# Sequence variants of a nanobody against a DUF1905 domain-containing protein

Target, a DUF1905 domain-containing protein: MWPLRARTGEGSTAVDVTGEIVHWRGPSPFHFVRLPDELAAEVAEVSRDVTYGWGMVPVDAALGATRWTTSLFPKNGGYLLPVKDVVRRTEGVDVGDVVTVSMEIRVRR

Starting nanobody, numbered sequentially along the chain: QLQLVESGGGLVQAGGSMRLSCAASRNFTDVVYGWHRQAPGKQRELVAKILGSNNDYADSVKGRFTISRDNTKNTVYLQMNSLKVEDTAVYYCAAMDLFTNDEYWGQGTQVTVSS

In silico complex, binder last:
């Protein structure tokens, strides 16, 4: 059973996102981890109940000892999880590293 | 504090084109910019969003509208082509901080498409 499927819409369970840190070149360079396809499909299924009119999915995230809040950005049928620069520097990770980020979808109170 | 100011709205005939501009008061690196619209009596809807060079569109405007950003001018654009009467709305520029989820909204610019 996938952790997201255990929710009934009032709460959420943290799930692990494992992937390579990638960097977007452009006007606002960002670092991301792409969700695995199976997890992305589960997120898409629940996203109608949690997005705030932007088509993005708000999450709490943790990598190592560092926590941050962000929103999943939809891309090419999947989702990208933004990794804040201070988190990357604090945890000593960089583009090309495979990391595991714990994330929990935030539900409107 | 971030301020967003829209310009470029007005009256246009169906089938025409119009370009909206959104000037941001400073350069922000951690935001998604979006164009939203609200037609009379309708709820506000996302039209297009951009994060860096990545963009996404509502189905109703795909192929007709293009969102873009000019970092040297702190300006976001919405190019609207093949306009239809149903595109008539107040268009709002907005930004959402990716990490705090704080939202910033412009005051809106009216676009009226006449048949």
């Amino acid at each position: 059973m996938w952790p997201l499927r255990a929710r009934t819409g009032e709460g959420s369970t943290a799930v692990d996102v494992t992937g390579e840190i990638v960097h977007w070149r452009g006007p606002s360079p960002f670092h991301f981890v792409r969700l695995p396809d199976e997890l992305a499909a589960e997120v898409a299924e629940v996203s109608r109940d949690v997005t705030y009119g932007w088509g993005m999915v708000p999450v709490d995230a943790a990598l190592g000892a560092t926590r941050w809040t962000t929103s999943l950005f939809p891309k090419n049928g999947g989702y990208l999880l933004p990794v804040k620069d201070v988190v990357r520097r604090t945890e000593g990770v960089d583009v090309g590293d495979v990391v595991t980020v714990s994330m929990e979808i935030r539900v409107r109170r | 504090q971030l301020q967003l100011v829209e310009s470029g709205g007005g009256l246009v005939q169906a089938g025409g084109s119009m370009r909206l501009s959104c000037a941001a008061s400073r350069n922000f690196t951690d935001v998604v910019y979006g164009w939203h619209r609200q037609a009379p009596g309708k709820q506000r809807e996302l039209v297009a969003k951009i994060l860096g060079s990545n963009n996404d569109y509502a189905d109703s405007v795909k192929g007709r509208f293009t969102i873009s950003r000019d970092n040297t001018k702190n300006t976001v654009y919405l190019q609207m082509n093949s306009l239809k009467v149903e595109d008539t709305a107040v268009y709002y520029c907005a930004a959402m901080d990716l990490f705090t989820n704080d939202e910033y909204w412009g005051q809106g610019t009216q676009v009226t498409v006449s048949s």

All structures and outcomes are computed predictions, and no binding was measured.

(1) The L98T variant was predicted to bind the target far worse than the starting sequence, which remained the parent. L98 in CDR3 had packed against target F30 and P82, with its backbone hydrogen-bonded to target T70 and S71. The variant could not be placed reliably, possibly because the shorter, polar threonine supplied too little hydrophobic surface.

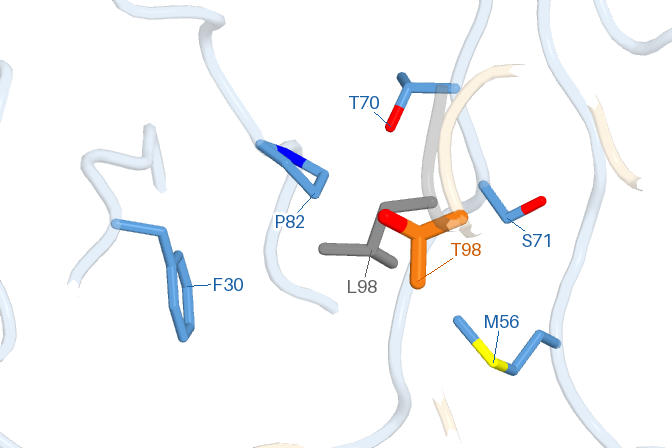
L98T near target F30, T70, S71 and P82, with the old side chain gray, the new one orange and target residues blue. Each close-up shows one of several predicted models, with close polar atoms joined by dashes; a bond that most other predictions lack is treated as absent in the text.

(2) The M96Y variant showed improved predicted binding. In CDR3, Y96 kept methionine's contacts with target W54 and M56 and added packing and a hydrogen bond to target S71. A ring with a polar tip appeared to suit this boundary between nonpolar and polar surface. The variant became the parent sequence.

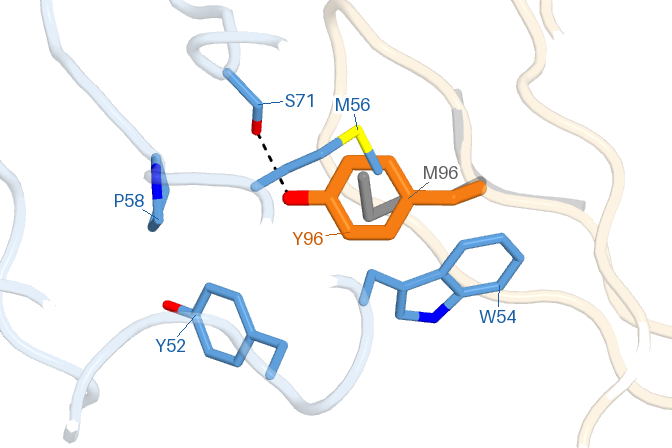
M96Y with target W54, M56 and S71.

(3) When modeled, Y96M/N101Q appeared to leave binding about the same. Methionine gave up the bond from position 96 to target S71, while Q101 in CDR3 kept asparagine's bonds to target S71 and R106 and also reached the target T70 backbone. The longer amide may have offset the loss of tyrosine. Neither change was kept.

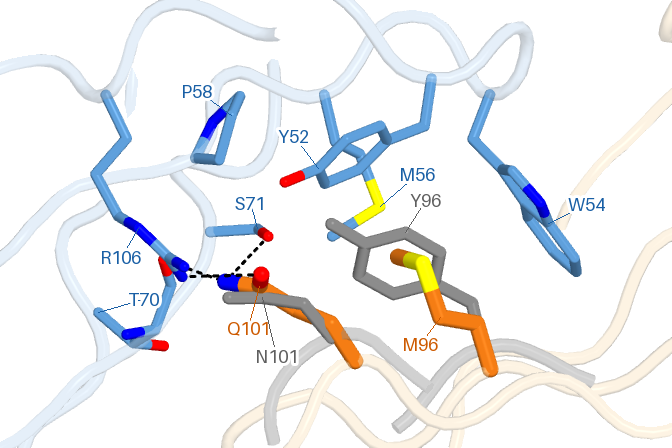
Y96M/N101Q with target W54, T70, S71 and R106.

(4) With A94R/F99I, predicted affinity fell sharply, and the parent sequence was retained. In CDR3, A94 had rested against target W54, and F99 against target W68, T70, P82 and K84. No reliable complex emerged, so crowding by arginine and loss of the aromatic ring both remained possible causes.

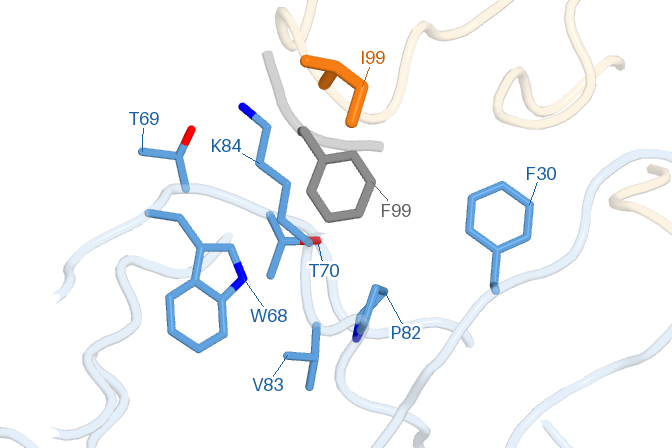
F99I laid onto the parent's pose, near target W68, T70, P82 and K84.

(5) For L51V/L98T, the computed effect on binding was strongly unfavorable. Shortening L51 in CDR2 removed its contacts with target W24 and F30, leaving only F73. T98 maintained backbone bonds to target T70 and S71 but exchanged target F30 for F73. Both changes thus withdrew packing from target F30, a plausible cause, and both were discarded.

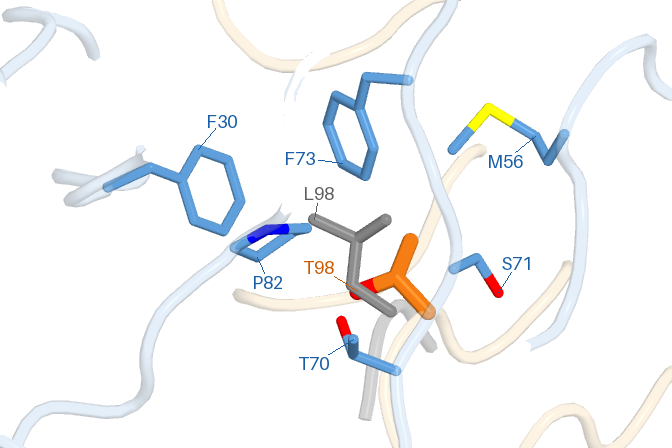
L98T with target F30, T70, S71 and F73.

(6) The V32I/Y96I variant was predicted to bind worse and was set aside. I32 in CDR1 met target W54, M56 and F73, as valine had. I96 gained target Y52 but lost its packing and hydrogen bond with target S71. That loss could explain the decline, although the extra bulk at binder position 32 may have contributed.

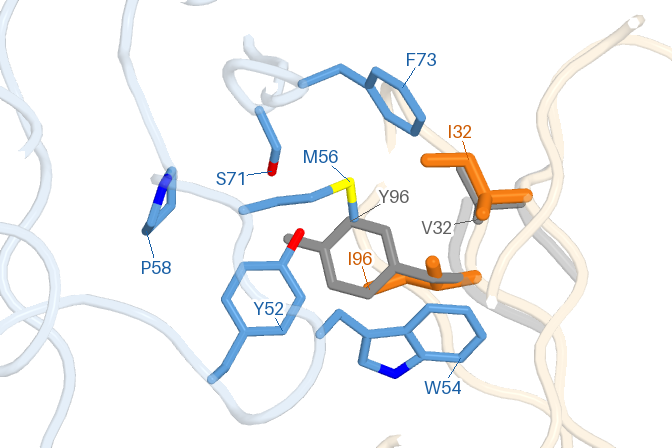
V32I/Y96I with target Y52, W54, M56, S71 and F73.

(7) The K49F/L51V variant showed greatly reduced binding in the model. K49 in CDR2 had lain against target W54 and hydrogen-bonded to its backbone, whereas phenylalanine, which has no side-chain donor, contacted target F73. V51 lost target F30. A new bond from binder S53 to the target R25 backbone apparently did not compensate, and the parent sequence stood.

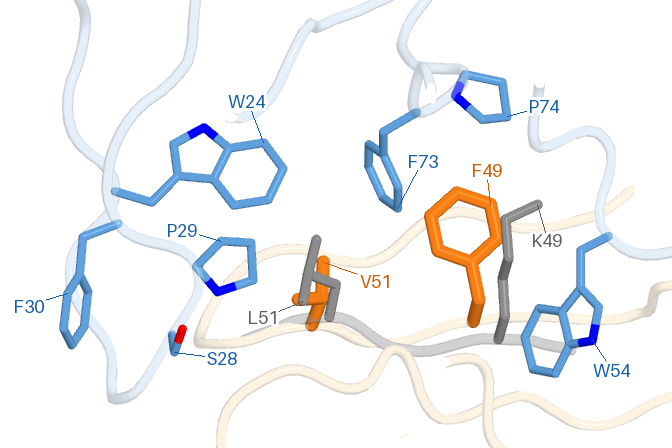
K49F/L51V with target W24, F30, W54 and F73.

(8) Modeling of N54L/E103R indicated enhanced binding. L54 in CDR2 traded a hydrogen bond to target K75 for broader packing, extending from target W24 to F32, F73, K75 and L80. R103 in CDR3 lay against target Y52, which glutamate had only grazed, and arginine generally pairs well with aromatic rings. Either change could have been responsible, and both entered the parent sequence.

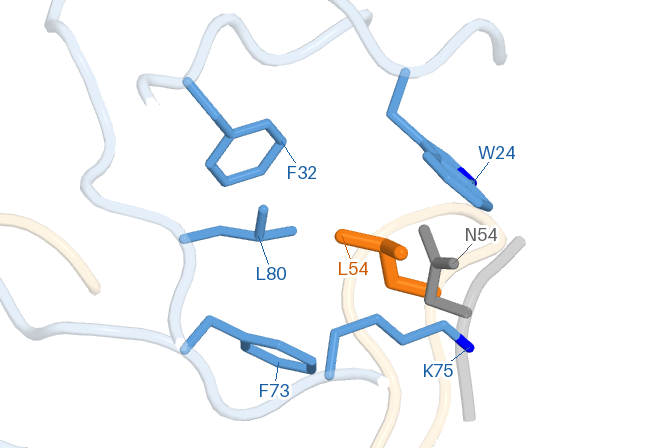
N54L with target W24, F32, F73, K75 and L80.

(9) With G34R, computed affinity dropped steeply, and the change was rejected. G34 in CDR1 had sat just within reach of target W54. The variant had no dependable binding orientation, which suggested that a long, charged side chain could not fit beside that tryptophan.

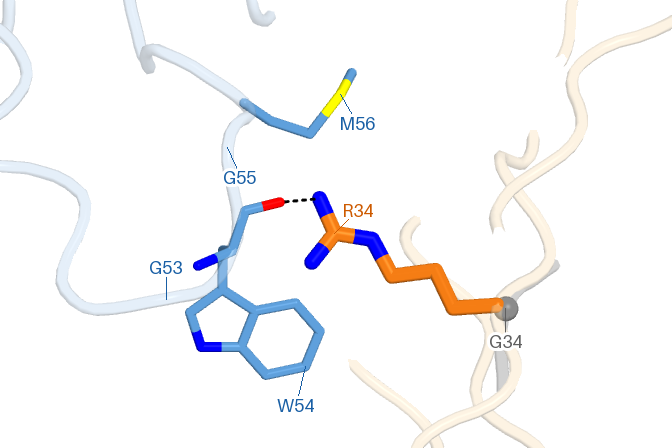
G34R with target G53, W54, G55 and M56.

(10) For F28I, the predicted effect on binding was essentially neutral. Neither residue at this CDR1 position made persistent contact with the target, consistent with a site outside the interface. The parent sequence kept F28.

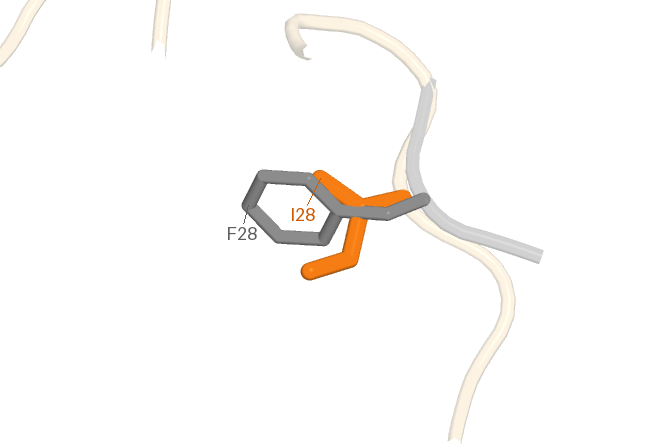
F28I, with no target residue close enough to draw.

(11) The Y96F/R103E variant bound worse in the prediction and was not adopted. F96 preserved the ring's packing but lacked the hydroxyl to bond with target S71. E103 exchanged packing on target Y52 for a hydrogen bond to target W54. Bonds from binder F99 to target T69 and binder N101 to target R106 also disappeared, and the cost could not be assigned to one change.

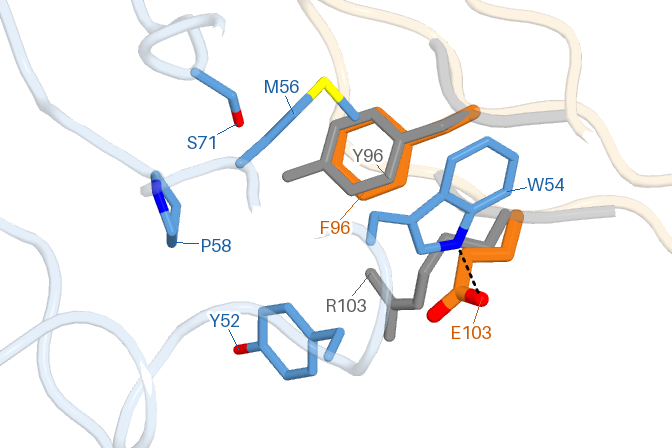
Y96F/R103E with target Y52, W54, M56 and S71.

(12) The A94F variant showed much weaker predicted binding and was dropped. F94 still touched target W54, but binder V32 and L46 lost their contacts with that residue, and binder K49 lost its bond to the W54 backbone. Despite new contacts nearby, the large ring seemed to dislodge the tryptophan from its seat.

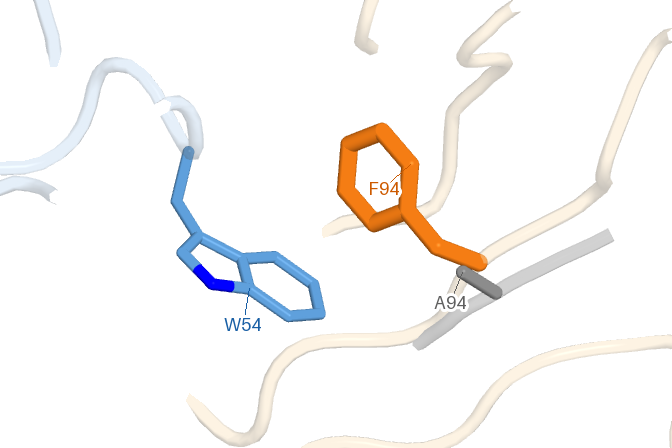
A94F beside target W54.

(13) When modeled, A94V appeared to impair binding, though less than phenylalanine had. V94 retained contact with target W54, while binder V32 and K49 stopped packing against it. Even a modest increase in volume seemed to disturb this pocket, and alanine was kept.

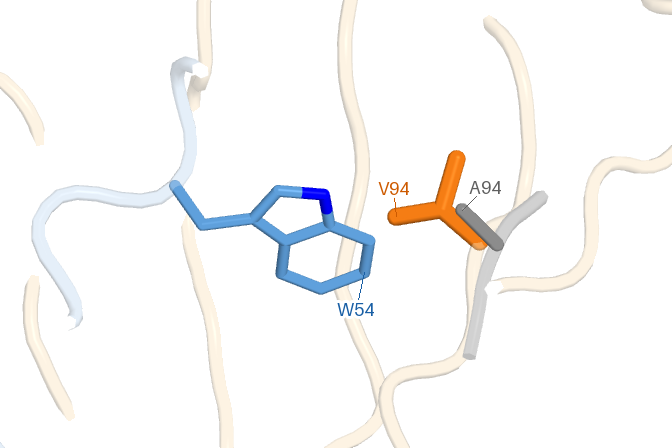
A94V beside target W54.

(14) With L54N/D97G, predicted affinity rose, and the variant became the parent sequence. Restored N54 gave up leucine's broad packing and recovered the bond to target K75. Neither D97 nor G97 in CDR3 made lasting target contact. Elsewhere, binder L51, F99 and N101 gained contacts with target W24, V83 and T70, respectively, while binder K49 lost several, including its bond to the target W54 backbone. Glycine may have let CDR3 settle differently, but the contacts gave no clear explanation.

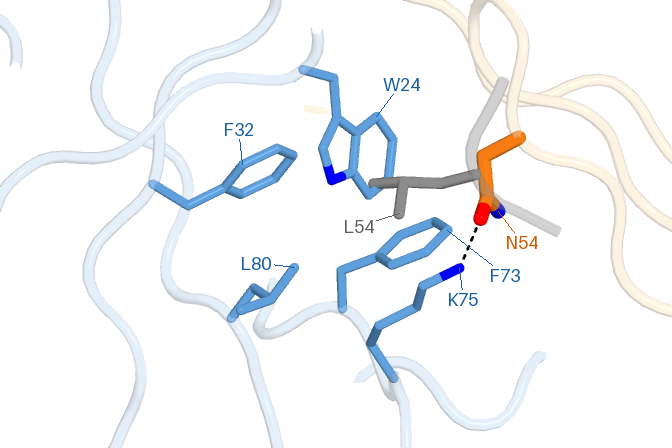
L54N with target W24, F32, F73, K75 and L80.

(15) For S53W/R103V, the binding prediction was highly unfavorable. W53 in CDR2 packed against target G26 and P27, whereas serine had only brushed target R25. V103 lost arginine's contact with target Y52. The binder also shifted on the target, perhaps to accommodate the tryptophan. Neither change was carried forward.

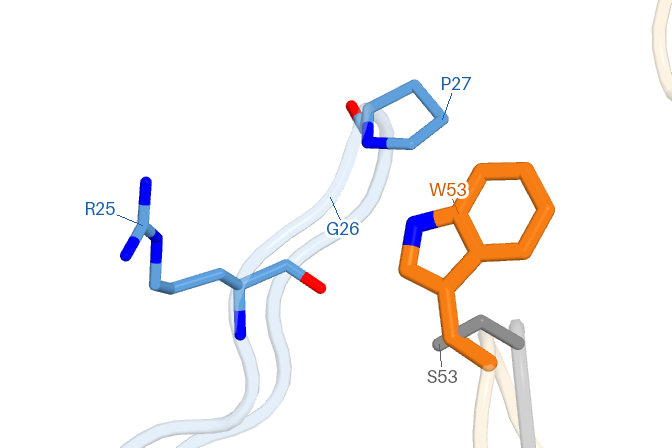
S53W with target R25, G26 and P27.

(16) The L51Y/F99Y variant was computed to bind worse, leaving the parent sequence in place. Y51 held target F30 and F73 but lost W24, and Y99 kept most of phenylalanine's contacts but lost target V83. Although other binder residues gained contacts, the larger, more polar tyrosine may have fitted one or both sites less well.

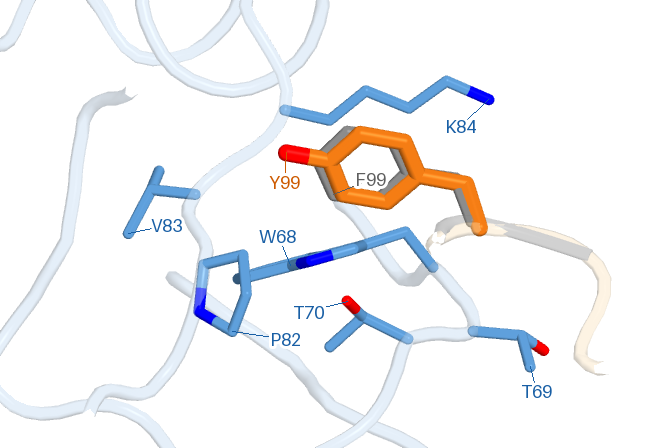
F99Y with target W68, T70, P82, V83 and K84.

(17) The G52I/L98H variant showed severely reduced predicted binding and was discarded. The binder moved, with I52 in CDR2 meeting target W24, F32 and F73 while its neighbor L51 lost target W24 and F30. H98 left target F30 and P82 for F73. Competition for space in CDR2 and a polar ring replacing leucine were both plausible causes.

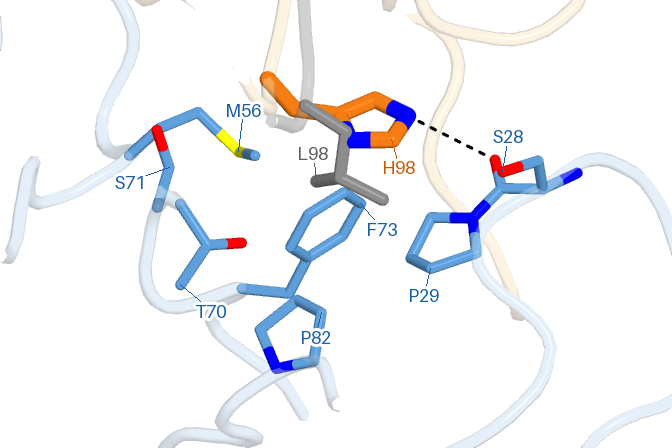
L98H with target T70, S71, F73 and P82.

(18) With V32T/R103W, modeled affinity fell far below that of the parent sequence, which was retained. The more polar T32 kept target W54 but lost M56 and F73. W103 spread across target T51, Y52 and W54, and binder A94 lost contact with that tryptophan. New hydrogen bonds from binder H36 and R69 apparently could not replace the central packing.

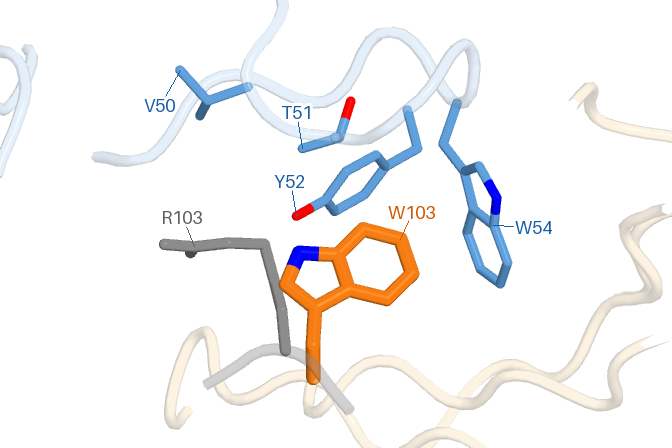
R103W with target T51, Y52 and W54.

(19) For F99T/R103L, the predicted effect on binding was strongly adverse. T99 formed hydrogen bonds to target T69, K84 and R106 but surrendered all of phenylalanine's packing. L103 contacted target W54 instead of Y52, and binder L51 and L98 lost target W24 and F30, respectively. The lost packing probably outweighed the added polar contacts, and the variant was rejected.

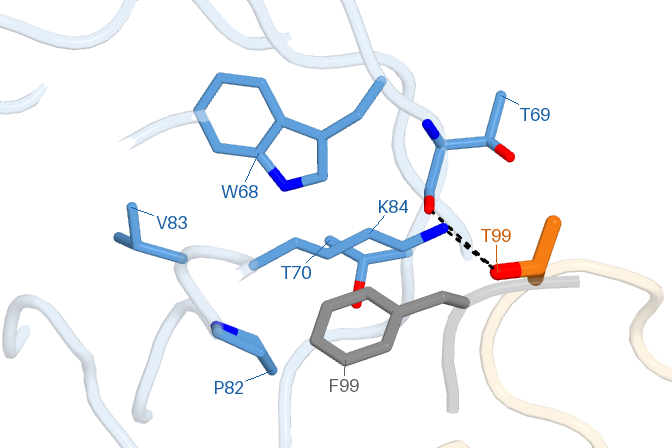
F99T with target W68, T69, P82, V83 and K84.

The highest-ranked design was variant 14, which differed from the start by M96Y/D97G/E103R and was predicted to bind far better.

Final sequence: QLQLVESGGGLVQAGGSMRLSCAASRNFTDVVYGWHRQAPGKQRELVAKILGSNNDYADSVKGRFTISRDNTKNTVYLQMNSLKVEDTAVYYCAAYGLFTNDRYWGQGTQVTVSS

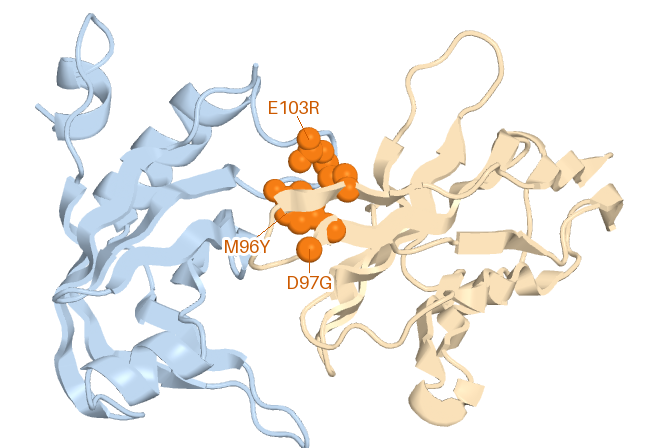
The final complex, with the target pale blue, the binder pale orange and the side chains that differ from the start as orange spheres.

Overall, the predictions favored a binder that enclosed target W54 with V32, H36, L46, K49, A94 and Y96 while leaving it enough room. Single changes supported alanine at binder position 94, glycine at 34, leucine at 98 against target F30 and P82, and tyrosine at 96, where it also bonded to target S71. Paired changes gave less direct support for L51 against target W24, F30 and F73, F99 against the patch around target W68 and P82, R103 against target Y52, and N54 together with a flexible G97. The predictions disfavored added bulk at binder positions 34 and 94, and probably at 52 and 53, as well as shorter or more polar side chains at 32, 51, 98 and 99, even when new hydrogen bonds accompanied them.